Interviewer: The target is the UPF0102 protein HNR48_003027 from Pseudoteredinibacter: MRRQKNTQEQGAEQERLAAGYLRQQGLQLQERNYLCPHGEIDLIMQSESEWVFVEVRSRRLSQFSTALESIGPQKQQRLLRSAEHFLASRQISDAPCRFDVVAISLLPDGRSDIEWLPNAFGA

The starting binder is a nanobody: QVQLQESGGGLVQAGGSLRLSCAASGSTSSINRMGWYRQAPGKQRELVAHSTRDGKTYYADSVKGRFTISRDNAKNTVYLQMNSLKPEDTAVYYCNALVIPPSGVFFVYWGQGTQVTVSS

Predicted complex (target, then binder):
Amino acid sequence: MRRQKNTQEQGAEQERLAAGYLRQQGLQLQERNYLCPHGEIDLIMQSESEWVFVEVRSRRLSQFSTALESIGPQKQQRLLRSAEHFLASRQISDAPCRFDVVAISLLPDGRSDIEWLPNAFGA
Amino acid sequence: QVQLQESGGGLVQAGGSLRLSCAASGSTSSINRMGWYRQAPGKQRELVAHSTRDGKTYYADSVKGRFTISRDNAKNTVYLQMNSLKPEDTAVYYCNALVIPPSGVFFVYWGQGTQVTVSS
Repeated sequence: MRRQKNTQEQGAEQERLAAGYLRQQGLQLQERNYLCPHGEIDLIMQSESEWVFVEVRSRRLSQFSTALESIGPQKQQRLLRSAEHFLASRQISDAPCRFDVVAISLLPDGRSDIEWLPNAFGA
Repeated sequence: QVQLQESGGGLVQAGGSLRLSCAASGSTSSINRMGWYRQAPGKQRELVAHSTRDGKTYYADSVKGRFTISRDNAKNTVYLQMNSLKPEDTAVYYCNALVIPPSGVFFVYWGQGTQVTVSS
């Protein structure tokens, strides 16, 4: 009997890979799949000095456009409102925050190629 | 580096009106958005409205048509005119400011909150 893997299971696996990669880079995982009325944030990480809100993208090809070109202004505003909702829920004030993008390509041999774009979109 | 001071809360009967004010001080040159959140007992703090420096506005569905946000950029002050108030609008209202300096990081600041109580 063959089990069919759906898109949600693939997305969750890519998010786990991204979190593992970012942990190896020194970030600490704070939340996954933070859901609020304004949207969802894939990963919320923390460096020594910043809150880092992460968008995880998966692609079959390893090419990746700039984060600003691939994430439109309306989605950027929803992501900002979602990050503000998280900060409100934790009563976090006067702390530096940024958005990063992690792009993951699944290669033909089954390996994953990970590209990390720190500070990928801000106003 | 940004301090926010709310005023204008109080007790009002259903159907009434209140106007909230929030003045920002400190390092205010990079304030991009100012707005209002609210938190009722036992609920999460929720966005009510915000206004960008260039005048773009956002309203939660629950307040559209009843609340109006406005902003005086020269005074770094945001106002929330609340009309047709309902008991479910009862909450502590928090001013917030989104600051985006040229570096591309961002900061969020919160005021101490002002109580709005709407009686039936």

Where do they meet?

Designer: Along a target helix running through Leu80, Arg81, Glu84, Leu87 and Ala88, the loop around Asp94, and the strand from Cys97 to Phe99. The nanobody uses its three CDR loops and some framework. Numbering is sequential along each chain, not an antibody scheme. All structures and binding changes here are computed, not measured in a lab.

Interviewer: Take Thr52→Tyr/Val105→Leu. In CDR2, Thr52 has no stable partner; in CDR3, Val105 grazes the target's Glu50, Cys97 and Asn119. Should I expect binding to change?

Designer: Yes, for the better in the prediction, so this becomes the current lead. Tyr52 hydrogen-bonds to the target's Gln77, which the binder's Arg33 releases, and Leu105 rests against its Arg98. Both longer side chains seem to bridge gaps, and either could be responsible.

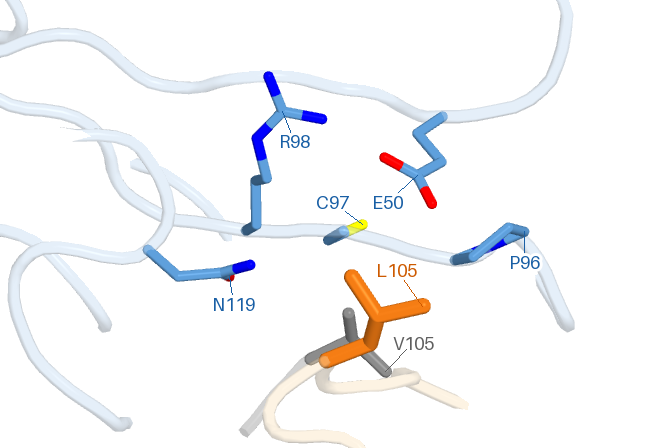
Val105→Leu near the target's Glu50, Cys97 and Arg98, with the old side chain gray, the new one orange and target residues blue. Only one of the repeated predictions is pictured each time, with dashes for its possible hydrogen bonds; a bond that most other predictions lack is treated as absent in the text.

Interviewer: Is Ser30→Arg/Leu98→Phe better or worse than the current lead? Ser30 in CDR1 makes no lasting contact, and Leu98 in CDR3 lies against the target's Leu80.

Designer: Far worse, by prediction. The mutant finds no reliable placement, so there are no contacts to read. A rigid ring may crowd the helix, though the arginine could also matter.

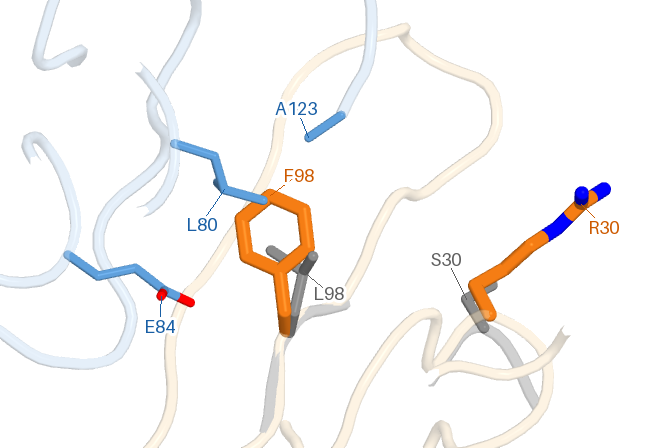
Ser30→Arg/Leu98→Phe, with the target's Leu80, Glu84 and Ala123.

Interviewer: Does Arg33→Ile/Leu98→Phe enhance affinity? Arg33 in CDR1 forms a salt bridge with the target's Glu84, and Leu98 again starts against its Leu80.

Designer: No, predicted affinity is greatly diminished, again without a trustworthy pose. The shared Phe98 is the natural suspect, which leaves Ile33 hard to judge.

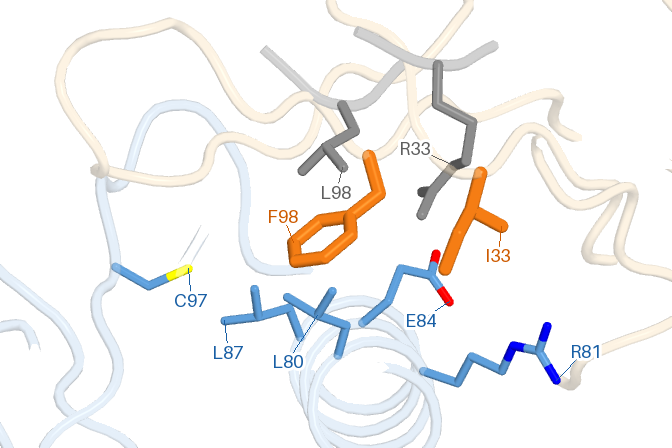
Arg33→Ile/Leu98→Phe, with the target's Leu80, Arg81 and Glu84.

Interviewer: Does Leu105→Phe/Phe107→Glu strengthen binding? These CDR3 residues touch the target's Arg98 and its Ala95 and Pro96, respectively.

Designer: No, modelled binding gets much weaker, and the pose is uncertain. Glutamate would put charge on a nonpolar patch beside the target's acidic Asp94, a plausible cost, but Phe105 may contribute.

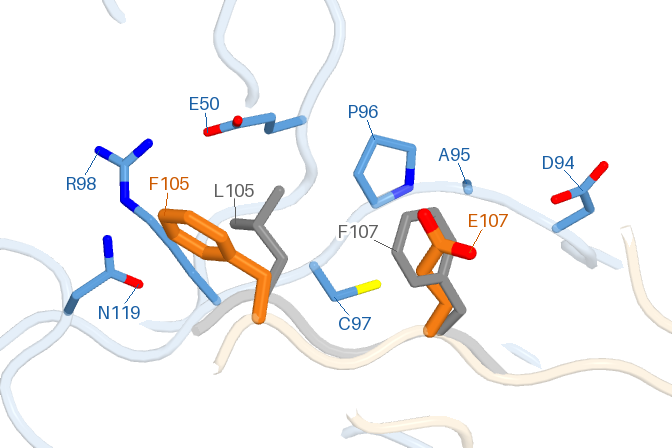
Leu105→Phe/Phe107→Glu laid onto the earlier pose, with the target's Asp94, Ala95, Pro96 and Arg98.

Interviewer: Would Tyr52→Phe/Leu105→Gly leave binding intact? Tyr52 has its hydrogen bond to the target's Gln77, and Leu105 leans on its Arg98.

Designer: No, the prediction is far worse. Phe52 still meets Gln77 but cannot hydrogen-bond. Gly105 only skims the target, and the binder's Phe106 loses the target's Ala123. Glycine probably removes packing and loosens CDR3, though the missing hydroxyl could count too.

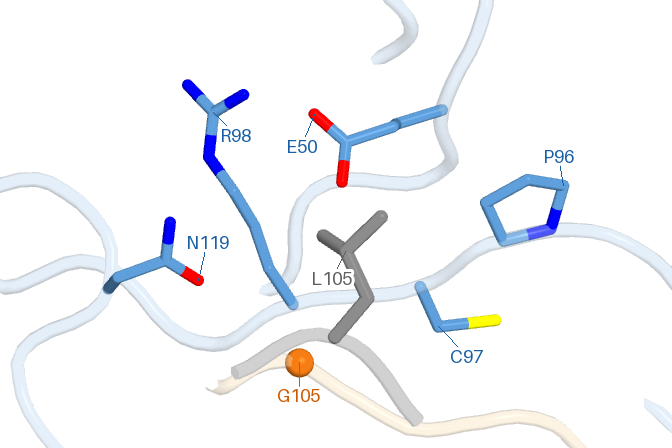
Leu105→Gly, with the target's Cys97, Arg98 and Asn119.

Interviewer: Should I order Tyr58→Glu/Val108→Leu? Tyr58 in CDR2 lies against the target's Arg81. Val108 in CDR3 touches its Leu87 and pairs backbones with its Asp94.

Designer: Predicted binding is about the same, so the current lead stays. Glu58 forms a salt bridge with Arg81, while Leu108 keeps both contacts and adds the target's Glu84. But the binder's Arg33 now sits near the like-charged Arg81, so gains and costs may cancel.

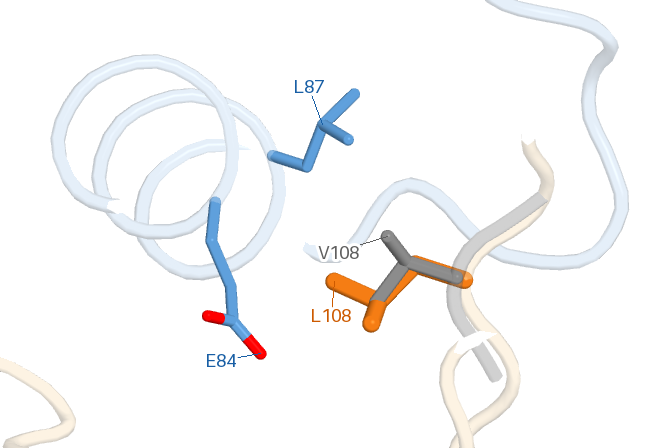
Val108→Leu, with the target's Glu84 and Leu87.

Interviewer: Does His50→Gln/Phe107→Tyr raise affinity? His50 in CDR2 just brushes the target's Glu84, and Phe107 covers its Ala95 and Pro96.

Designer: No, computed affinity is comparable, and neither edit is kept. Gln50 hydrogen-bonds to Glu84, and Tyr107 covers the same patch. An exposed hydrogen bond may gain little because it replaces bonds to water.

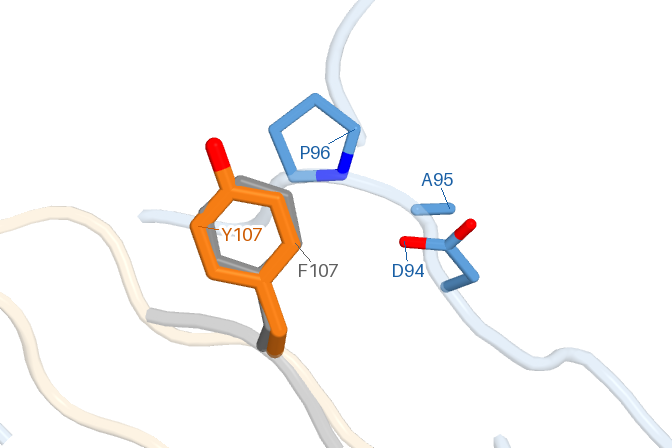
Phe107→Tyr, with the target's Asp94, Ala95 and Pro96.

Interviewer: Does Phe106→Leu/Phe107→Glu tighten binding? Phe106 in CDR3 nestles among the target's Phe53, Leu80, Cys97, Arg98, Phe99 and Ala123, pairing backbones with Cys97. Phe107 still covers Ala95 and Pro96.

Designer: No, expected binding is much weaker, with no dependable pose. Leucine probably underfills that pocket, but Glu107 also featured in an earlier collapse, so I can't divide the blame.

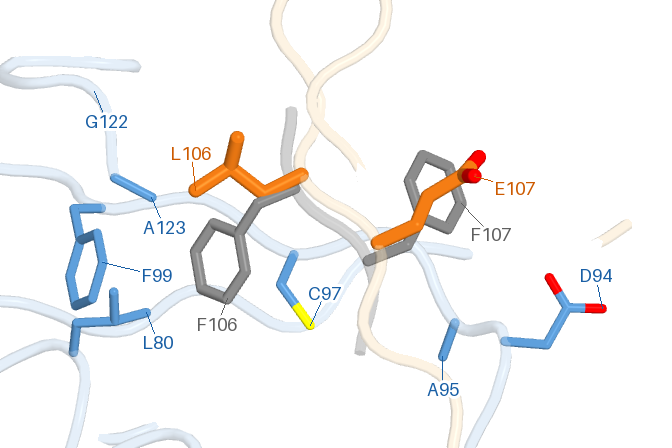
Phe106→Leu/Phe107→Glu laid onto the earlier pose, with the target's Leu80, Ala95, Cys97 and Phe99.

Interviewer: Should I expect Gly104→Ser/Val108→Glu to change anything? Gly104 in CDR3 grazes the target's Asn119, and Val108 has its Leu87 contact and Asp94 backbone bond.

Designer: Yes, greatly for the worse in the prediction, and no convincing complex emerges. Glutamate would face greasy Leu87 near the target's Glu84, which looks unfavorable. Serine might also strain a turn that suits glycine.

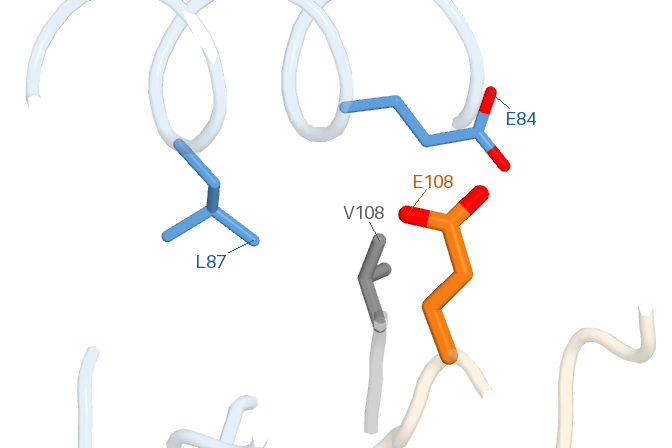
Val108→Glu, with the target's Glu84 and Leu87.

Interviewer: Is Asn96→Met/Phe107→Val better or worse? Asn96 in CDR3 hardly reaches the target's Glu84, and Phe107 lies over its Ala95 and Pro96.

Designer: Neither: predicted binding is about the same, and the current lead stands. Met96 finds no regular partner, while Val107 touches the target's Asp94 and Ala95. Apparently a smaller nonpolar residue can serve at 107.

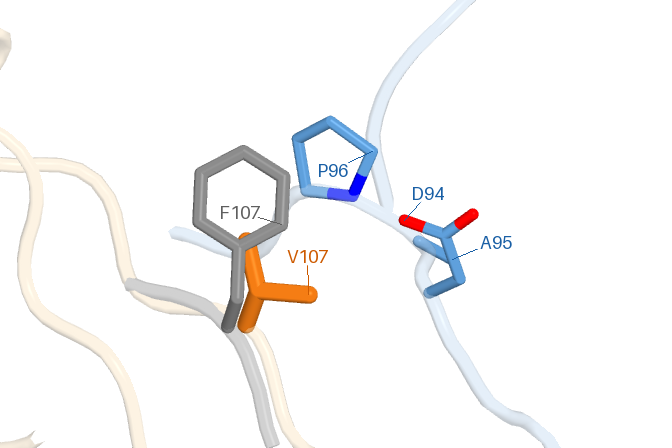
Phe107→Val, with the target's Asp94, Ala95 and Pro96.

Interviewer: Does Ile100→Thr/Phe107→Tyr enhance affinity? Ile100 in CDR3 meets the target's last residue, Ala123, and Phe107 meets its Ala95 and Pro96.

Designer: Yes, predicted affinity is enhanced, and both edits join the current lead. The partners are unchanged, so contacts don't explain it. Each edit adds a hydroxyl, which may suit partly exposed positions.

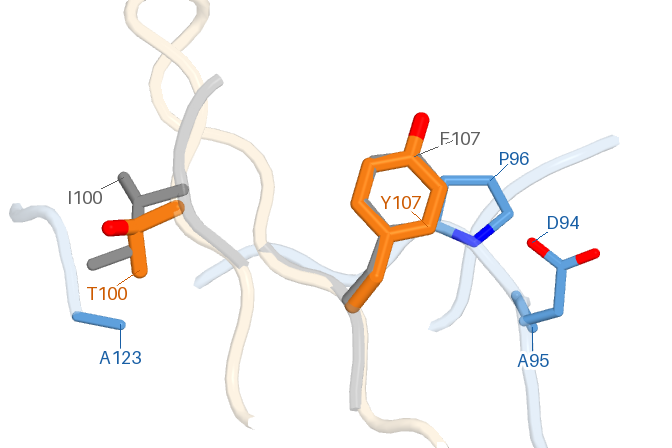
Ile100→Thr/Phe107→Tyr, with the target's Ala95, Pro96 and Ala123.

Interviewer: Does Tyr107→Ile/Val108→Arg strengthen binding? Tyr107 covers the target's Ala95 and Pro96, and Val108 holds its Leu87 and the Asp94 backbone.

Designer: No, modelled binding gets far weaker, and the pose shifts. Ile107 has no consistent contact, and Arg108 trades the old interactions for a hydrogen bond to Ala95's backbone. Since valine was tolerated at 107, I suspect the long, charged arginine more.

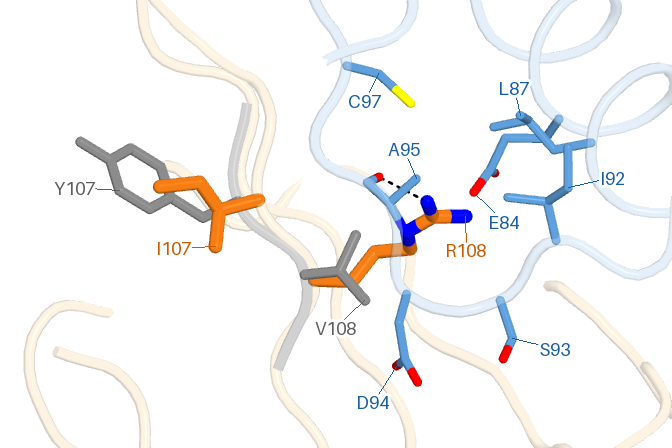
Tyr107→Ile/Val108→Arg, with the old binder laid onto the new pose near the target's Leu87, Asp94 and Ala95.

Interviewer: Would Leu98→Val/Tyr109→Ala leave binding intact? Leu98 touches the target's Leu80, while Tyr109 in CDR3 lies against its Asp94 and hydrogen-bonds to it.

Designer: No, it is predicted to be far worse. Val98 still reaches Leu80 and adds the target's Glu84, but Ala109 scarcely reaches the loop, and the binder's Tyr107 loses Ala95 and Pro96. Tyr109 may brace this whole stretch, though its edit isn't isolated.

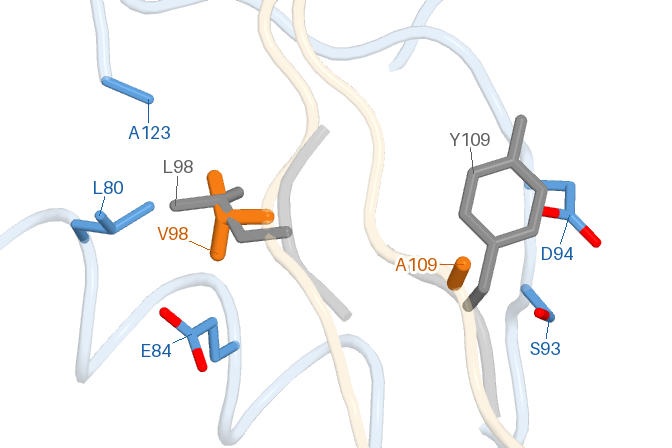
Leu98→Val/Tyr109→Ala, with the target's Leu80, Glu84 and Asp94.

Interviewer: Is Leu105→Tyr/Phe106→Leu worth ordering? Leu105 now touches the target's Glu50 and Arg98, and Phe106 fills the pocket by its Phe53 and Phe99.

Designer: Predicted binding drops steeply, leaving no credible pose. Both Leu106 mutants behave this way, consistent with a pocket that needs the ring. However, both mutants with an aromatic at 105 do too.

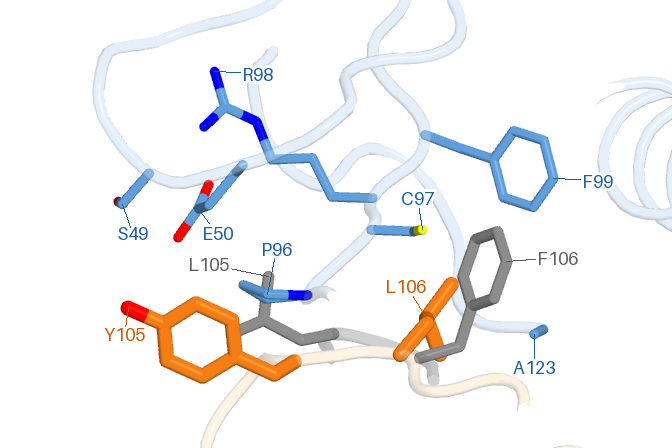
Leu105→Tyr/Phe106→Leu laid onto the earlier pose, with the target's Glu50, Arg98 and Phe99.

Interviewer: Does Arg33→Ile/Val108→Leu increase affinity? Arg33 has its salt bridge to the target's Glu84, and Val108 has its Leu87 contact and Asp94 backbone bond.

Designer: Yes, computed affinity is enhanced, making this the current lead. Ile33 lies against the target's Arg81 and Glu84, and Leu108 keeps the old contacts and adds its Ala88. The binder's Tyr37 now hydrogen-bonds to Glu84, and its Asn32 reaches the target's Leu80. Removing a positive charge near Arg81 may let the helix sit closer, though leucine's reach could also help.

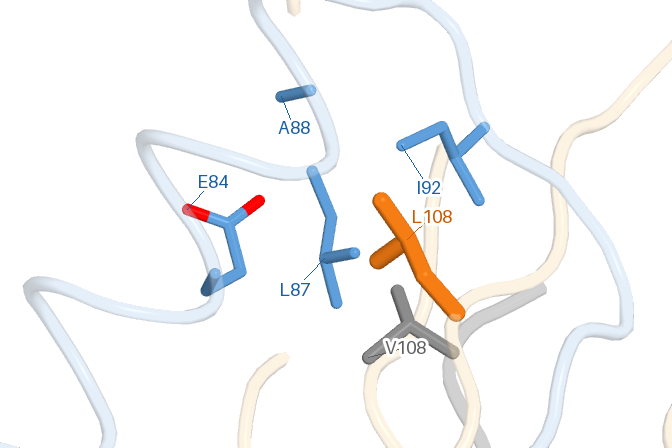
Val108→Leu, with the target's Glu84, Leu87 and Ala88.

Interviewer: Does Tyr58→Leu/Leu108→Phe strengthen binding? Tyr58 now rests on the target's His38, and Leu108 on its Leu87 and Ala88, still bonded to the Asp94 backbone.

Designer: No, expected binding is much weaker. Leu58 touches the target's Arg81 instead, and Phe108 keeps Leu87 and the backbone bond but swaps Ala88 for Glu84. The binder's Asn32 and Ile33 lose the helix. The ring may wedge the surfaces apart, or losing Tyr58 may matter.

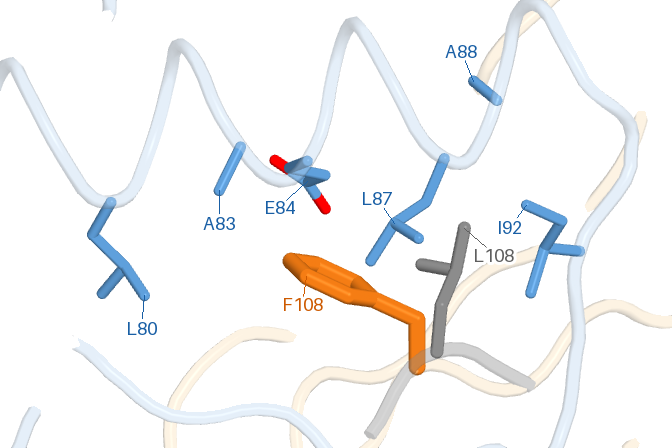
Leu108→Phe, with the target's Glu84, Leu87 and Ala88.

Interviewer: Should I expect Tyr58→His/Leu98→Ile to alter binding? Tyr58 contacts the target's His38, and Leu98 its Leu80 and Glu84.

Designer: Yes, the prediction is far worse. His58 hydrogen-bonds to the target's Arg81 and Ile98 keeps both partners, yet the binder's Asn32 and Ile33 again lose the helix. Isoleucine's branching may fit poorly, or Tyr58 may steady this arrangement, although glutamate there was tolerated in an earlier design.

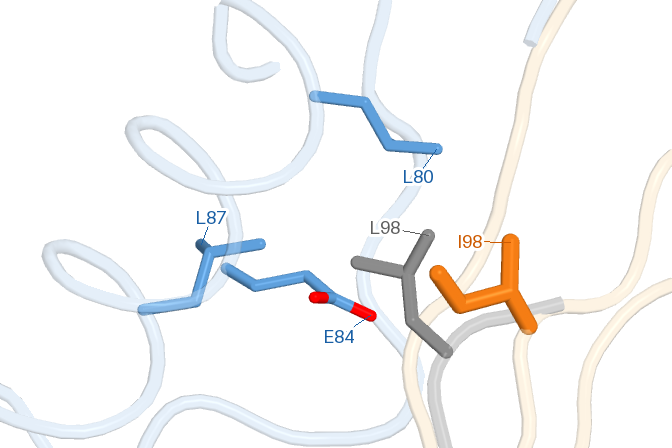
Leu98→Ile, with the target's Leu80, Glu84 and Leu87.

Interviewer: Is Asn32→Ile/Gly104→Leu better or worse? Asn32 in CDR1 touches the target's Leu80, and Gly104 skims its Cys97, Asn119 and Gly122.

Designer: Worse; predicted binding drops, though less sharply. Ile32 keeps Leu80, and Leu104 settles against Asn119 and Gly122, but the binder's Thr100 loses Leu80. Replacing glycine may distort the loop enough to outweigh the added packing.

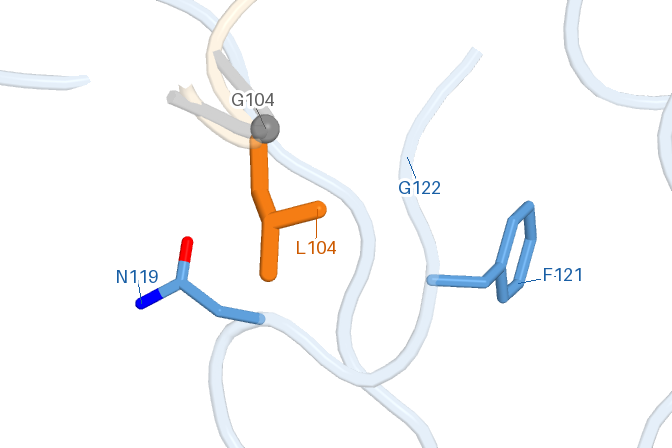
Gly104→Leu, with the target's Asn119, Phe121 and Gly122.

Interviewer: Which design is best overall?

Designer: The one carrying Arg33→Ile/Thr52→Tyr/Ile100→Thr/Val105→Leu/Phe107→Tyr/Val108→Leu. It is predicted to bind far better than the start, with a confidently modelled interface.

Its sequence is: QVQLQESGGGLVQAGGSLRLSCAASGSTSSINIMGWYRQAPGKQRELVAHSYRDGKTYYADSVKGRFTISRDNAKNTVYLQMNSLKPEDTAVYYCNALVTPPSGLFYLYWGQGTQVTVSS

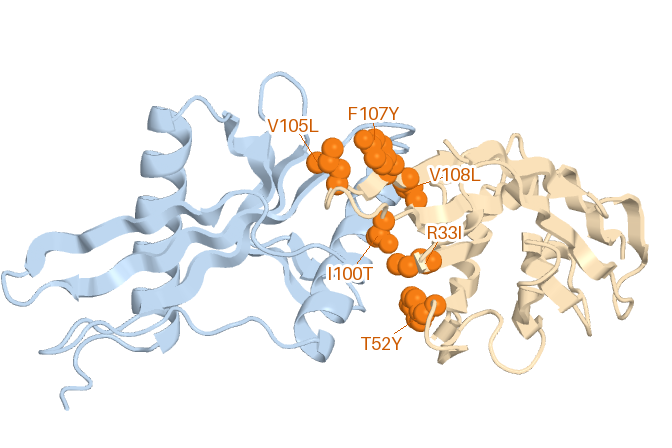
The whole final complex, with the target pale blue, the binder pale orange and the changed side chains as orange spheres.

Interviewer: So what does this target want from a binder?

Designer: The predictions favor a CDR3 that pairs backbones with the target's Cys97 and Asp94 and puts Phe106 into the pocket lined by its Phe53, Leu80 and Phe99. Around that, they favor the binder's Leu98 against Leu80, a medium aliphatic residue at 108 against Leu87, and Tyr109 bonded to Asp94. They also favor leucine at 105, threonine at 100 and an uncharged residue, here tyrosine, at 107.

Along the helix, the binder's Ile33 and Tyr52 lie against the target's Arg81, which also forms a salt bridge with the binder's Asp54. The target's Glu84 takes hydrogen bonds from the binder's Tyr37, His50 and Asn96, and its Ala88 is covered by Tyr37 and Trp110.

Because edits come in pairs, individual effects remain inferences. Still, the predictions argue against charge at 107 or 108, rings at 98, 105 or 108, shrinking 106 or 109, and replacing Gly104 or Leu98. They also disfavor extra local contacts that cost the binder its hold on the helix.